# Mutations in a minibinder against a Eubacteriales plasmid stabilization protein

Target, plasmid stabilization protein from Eubacteriales: MIIEYLEAALSDLDNITDYYYITFGIDSAQKIYEQIRETVSRLERFPNSGTPSKDRLLKLLGYKEIYSGRFVIVYRADEGEGKVFINHIADTQTDYPNLFK

Starting binder: SAEFDRILATLEANGNDVVVAVAKKGFDKLNPGERKIFLFLLDQVALVGGDRDRVLRRLKRVSAFLAARKGDPNKDKVKEIIDEMIAAVEKQ

Nothing here comes from an experiment; every structure and every effect on binding is a model's prediction.

## E3L

What is the predicted effect of E3L on binding? Neutral. Leucine removes a negative charge in the binder's first helix that lies near target E34, but finds no steady contact itself. That repulsion seems to cost little, and E3 stays.

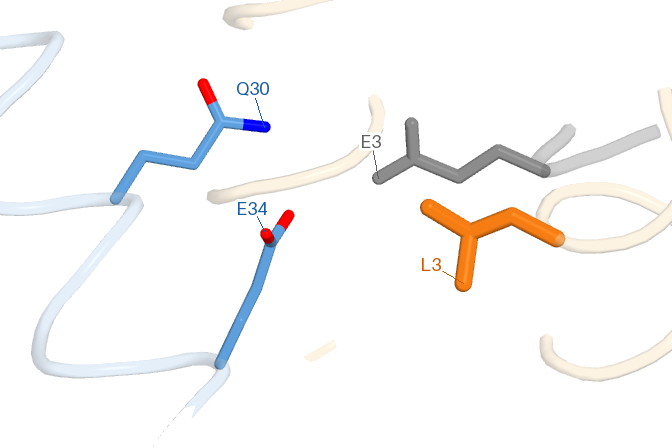
E3L near target Q30 and E34, with the old side chain gray, the new one orange and target residues blue. These views use one predicted model apiece and draw its polar contacts as dashes; the text counts only contacts that most of the models share.

## L47E + R61K

If L47E + R61K is made, is binding expected to suffer? Yes, severely. In helix 3, binder L47 rests against target Y5, L10 and R37, while R61 in helix 4 forms salt bridges with target D14 and D18. The mutant cannot be placed reliably. Burying a charge at 47 is a plausible cause, though this design cannot separate the mutations.

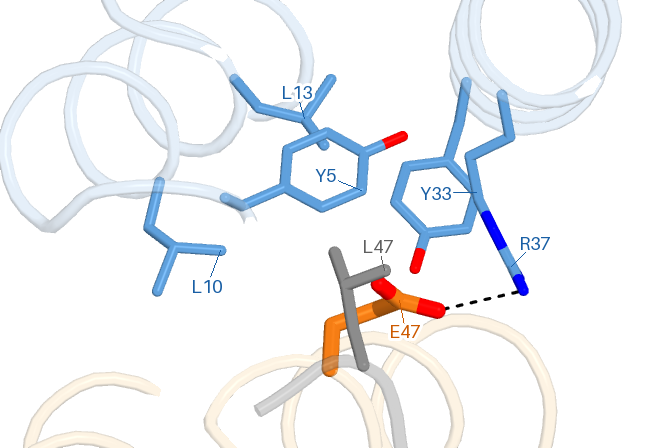
L47E with target Y5, L10, L13, Y33 and R37.

## F40A

How is predicted binding affected by F40A? Very negatively. Binder F40, in helix 3, nestles among target T17, I26, A29, Q30 and Y33. Alanine probably leaves that largely nonpolar space empty, and no dependable binding arrangement emerges.

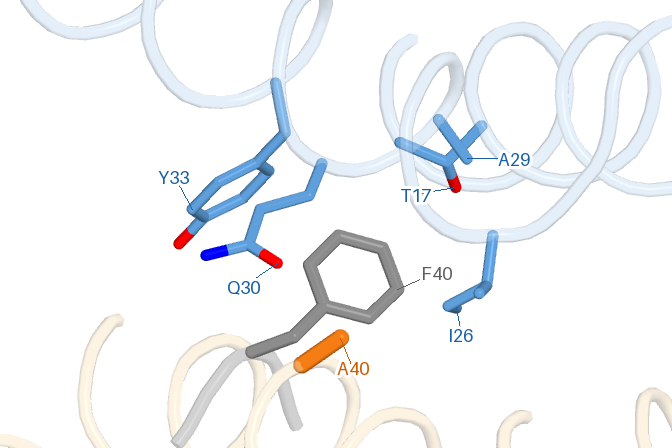
F40A with target T17, I26, A29, Q30 and Y33.

## D43A + L47Q

What is the modelled effect of D43A + L47Q on binding? Strongly negative. Binder D43, in helix 3, hydrogen-bonds to target Y33 and pairs with target R37. Alanine can do neither, and glutamine makes position 47 polar. Either change could explain why the binder's placement becomes uncertain.

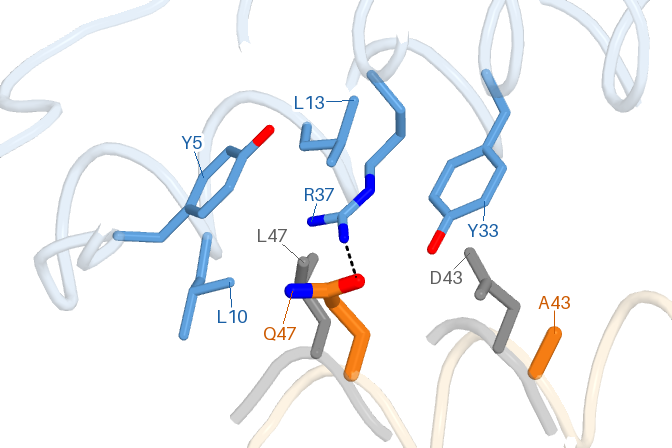
D43A + L47Q with target Y5, L10, L13, Y33 and R37.

## R54E

Does predicted binding suffer with R54E? No, it holds steady. Reversing this charge in helix 4 removes a salt bridge to target E7 and a hydrogen bond to the backbone of target Y5. Binder R57 also lets go of target E7. These links appear dispensable, but without a gain the starting binder remains the best design so far.

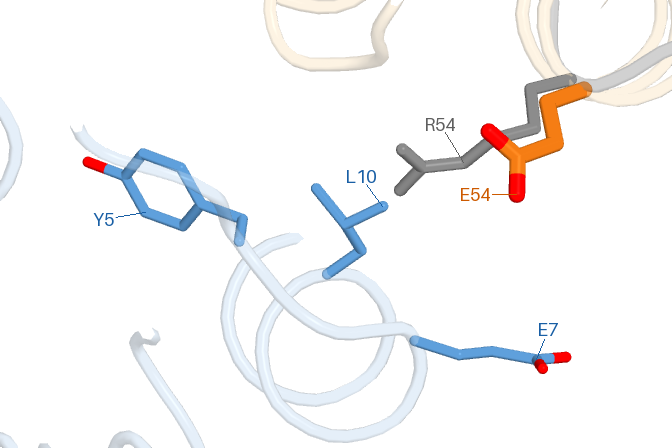
R54E with target Y5, E7 and L10.

## R58K + R69K

How does computed binding respond to R58K + R69K? Positively. In helix 4, binder K58 preserves the salt bridge to target D14, while K69, in a loop, gives up arginine's contacts with target Y21 and I22. Elsewhere, binder I37 gains contact with target I26, and binder V48 and R54 lose their links to target L10 and Y5, respectively. This mixed exchange does not clearly explain the gain. Both mutations carry forward.

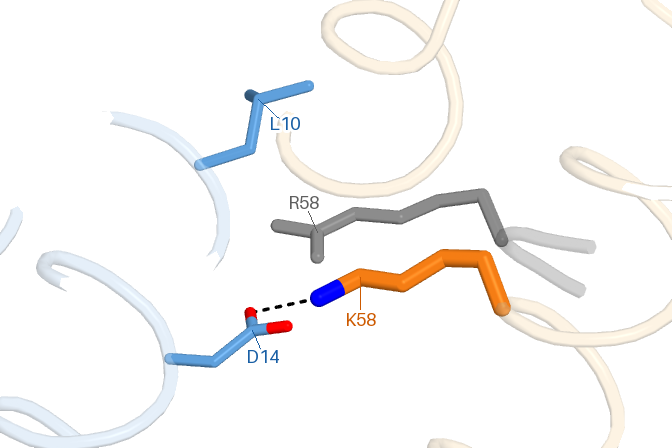
R58K with target L10 and D14.

## D72Y

What effect is D72Y predicted to have on binding? Neutral. The binder's loop aspartate has no lasting contact, and tyrosine only grazes target G25 and I26, apparently too lightly to matter. The mutation is not kept.

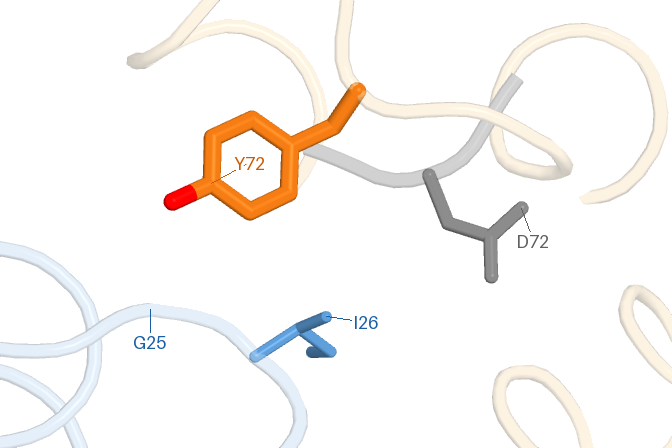
D72Y with target G25 and I26.

## R61K

If R61K is made alone, does modelled binding suffer? No, it stays about level. Lysine lacks arginine's close packing against target D14 but keeps the salt bridges to target D14 and D18, so a positive charge seems sufficient. This points to L47E as the likelier problem in the earlier pair. The binder retains R61.

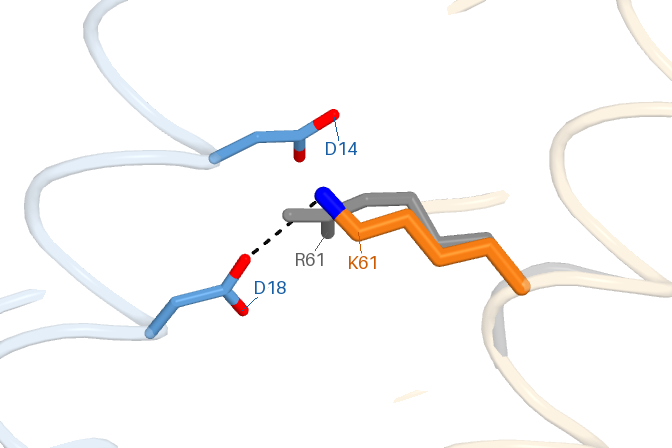
R61K with target D14 and D18.

## D43E

How is predicted binding affected by D43E? Positively. Glutamate still leans on target Y33, though here it lacks aspartate's hydrogen bond to that ring's hydroxyl and the salt bridge to target R37. Meanwhile, binder K36 and F40 gain contact with target I26 and T17, respectively, and binder R61 hydrogen-bonds to target N15. The longer side chain may let the helices settle more favorably. This becomes the best design so far.

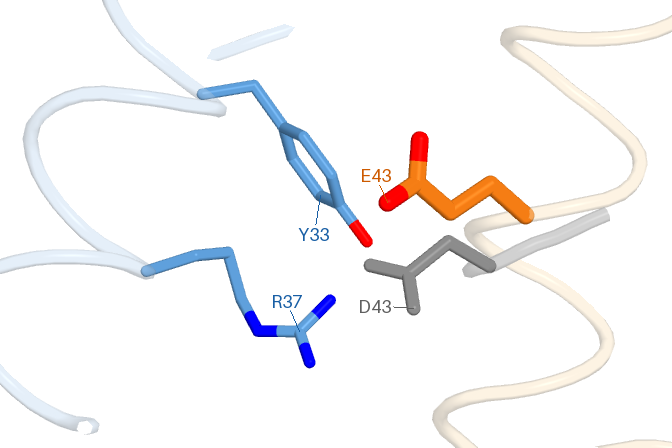
D43E with target Y33 and R37.

## K69R

What is the expected effect of K69R on binding? Neutral. Restoring the binder's arginine recovers a contact with target I22 that lysine lacks, with no evident benefit. That suggests R58K mattered more in their shared gain. K69 stays.

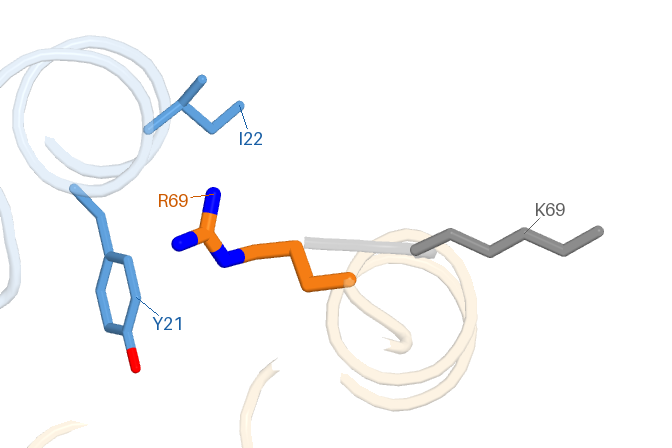
K69R with target Y21 and I22.

## F40I

Would F40I weaken predicted binding? Yes, greatly. In the best design so far, binder F40 touches target T17, Y21, I26, A29, Q30 and Y33, of which isoleucine reaches only Q30 and Y33. Being nonpolar is apparently not enough without the ring's size and shape.

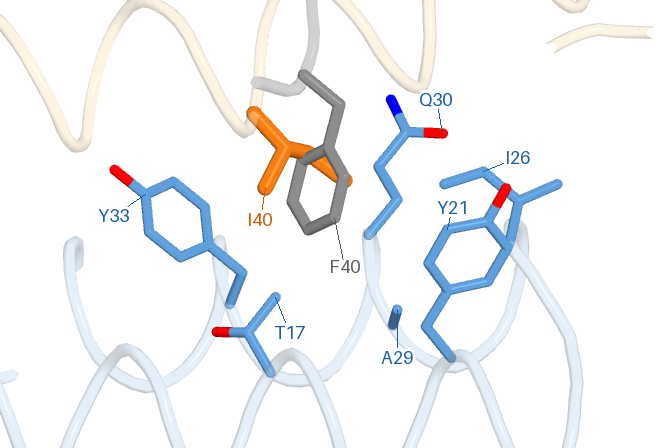
F40I with target T17, Y21, I26, A29, Q30 and Y33.

## F40D

How is modelled binding affected by F40D? Very negatively. The model finds no convincing complex. Aspartate removes the binder's ring and brings a charge to a mostly nonpolar patch, where shedding its water is likely to be costly.

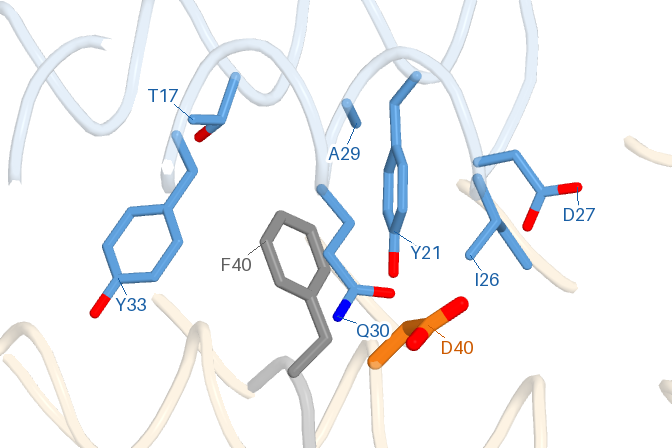
F40D with target T17, Y21, I26, D27, A29, Q30 and Y33.

## K25A + E43D

What is the computed effect of K25A + E43D on binding? Negative. Binder position 25, in helix 2, has no stable contact before or after. Aspartate at 43 regains its bonds to target Y33 and R37, but binder K36 and R61 lose their respective links to target I26 and N15, and like charges approach each other at the binder's first helix. The decline fits the undoing of D43E, although K25A may contribute.

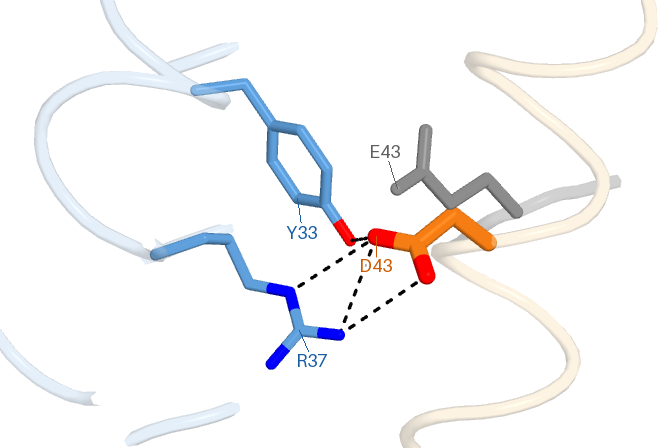
E43D with target Y33 and R37.

## I37V + E43F

If I37V + E43F is made, is binding predicted to suffer? Yes, badly. In helix 3, binder I37 sits against target I26, whereas the shorter valine merely brushes target Y21 and I26. Phenylalanine at 43 keeps contact with target Y33 and adds target R37, but offers that arginine no opposite charge. Either mutation, or both, may be responsible.

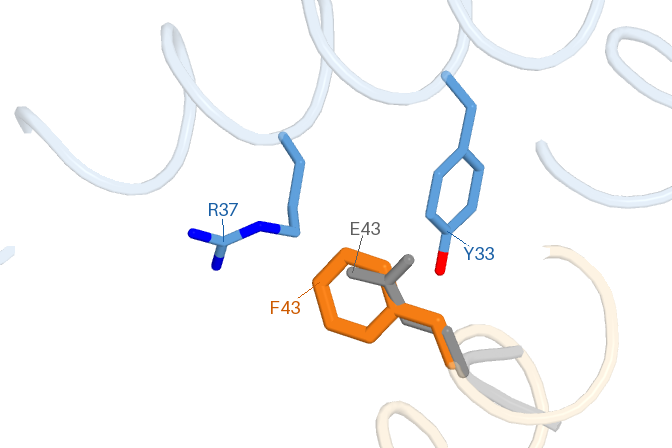
E43F with target Y33 and R37.

## K36N + F40G

How does predicted binding fare with K36N + F40G? Much worse. Binder K36, in helix 3, lies along target I26 and pairs with target D27. Asparagine lacks its charge and reach, while glycine removes the ring at 40 and may loosen the helix. No reliable placement results. Given the other mutations at 40, losing the ring could be enough, so the cost of K36N is unknown.

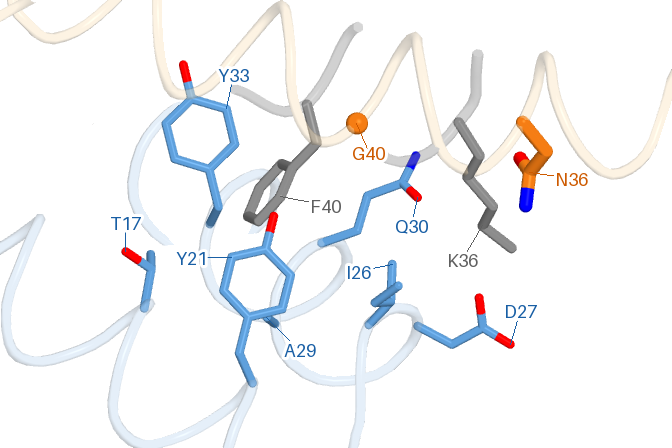
K36N + F40G with target T17, Y21, I26, D27, A29, Q30 and Y33.

## Q44V + K58Y

What effect on binding is expected from Q44V + K58Y? A strongly negative one. Binder Q44, in helix 3, contacts target Y33, and binder K58 bridges to target D14. With both replaced, the model cannot settle on a bound position. Tyrosine cannot form the salt bridge, and valine is shorter than glutamine and less suited to a helix, but neither mutation is tried alone.

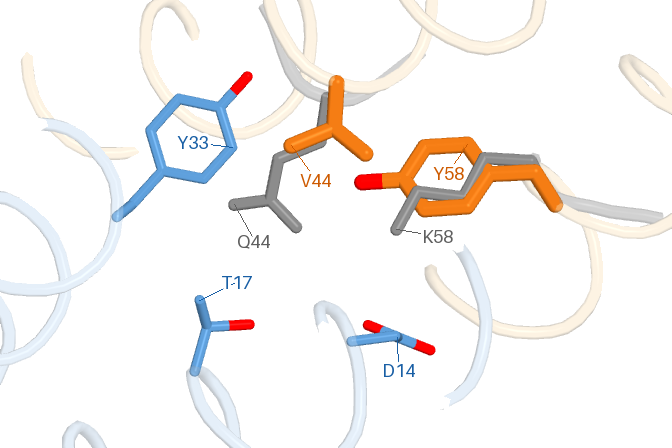
Q44V + K58Y with target D14, T17 and Y33.

## I37D

Does computed binding suffer with I37D? Yes, it does. The binder's new aspartate still touches target I26 and even adds a hydrogen bond to target Y21. That bond probably fails to repay the cost of holding a charge against a nonpolar side chain, and I37 stays.

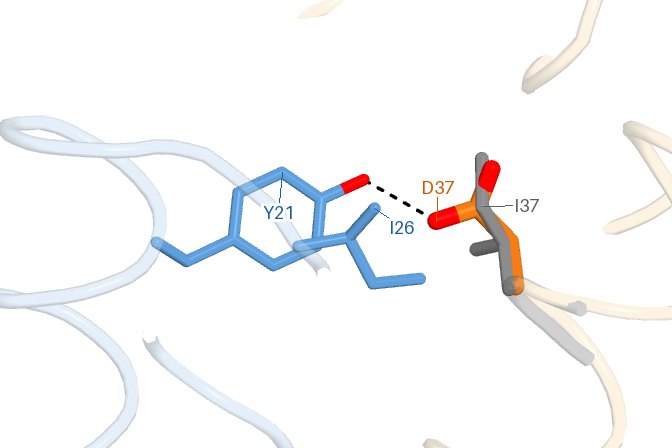
I37D with target Y21 and I26.

## F65T

How is predicted binding affected by F65T? Positively. In helix 4, threonine keeps phenylalanine's contacts with target D18, Y21 and I22 and adds a hydrogen bond to that aspartate. Binder Q44 gains a hydrogen bond to target T17, and binder K58 and L66 close in on target D14 and Y21, respectively. Binder F40 loses touch with target Y21, and binder R61 loses its salt bridge to target D14, but on balance the small polar residue seems to fit better. The mutation is kept.

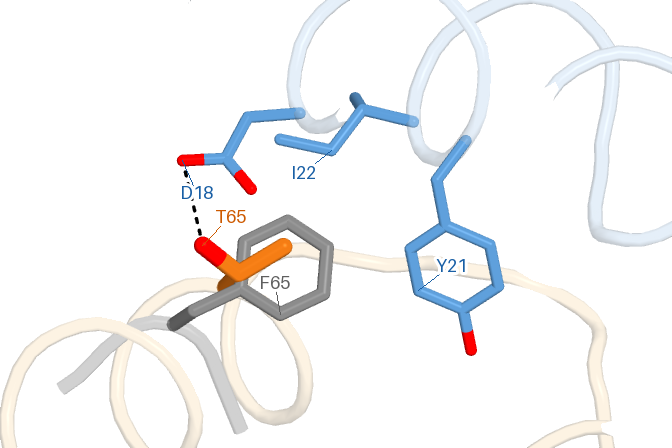
F65T with target D18, Y21 and I22.

## D43E + R58K + F65T + R69K

The best design overall carries these four mutations and is predicted to bind far better than the starting binder, with a confidently modelled interface.

Its sequence: SAEFDRILATLEANGNDVVVAVAKKGFDKLNPGERKIFLFLLEQVALVGGDRDRVLRKLKRVSATLAAKKGDPNKDKVKEIIDEMIAAVEKQ

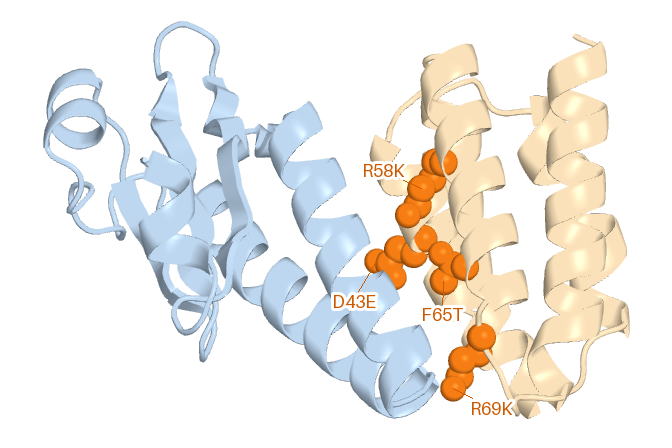
The whole final complex, with the target pale blue, the binder pale orange and side chains that differ from the start as orange spheres.

What does this target want from a binder? The predictions favor a nonpolar core on helix 3: phenylalanine at 40 between target I26 and Y33, isoleucine at 37 beside target I26, and leucine at 47 against target Y5 and L10. At binder position 43 they prefer glutamate to aspartate, and in the final complex it meets both target Y33 and R37.

Along helix 4, the favored designs place positive side chains at 58 and 61, facing target D14 and D18, with lysine or arginine serving about equally at 61. At 65, a small hydrogen-bonding threonine is preferred to phenylalanine. Binder positions 3, 54, 69 and 72 tolerate the changes tried.

The predictions argue most clearly against replacing the ring at binder position 40 with a smaller side chain, and against an acid at 37. They also discourage polar residues at 47 and removing the charge at 43 or 58, although that evidence comes only from paired mutations.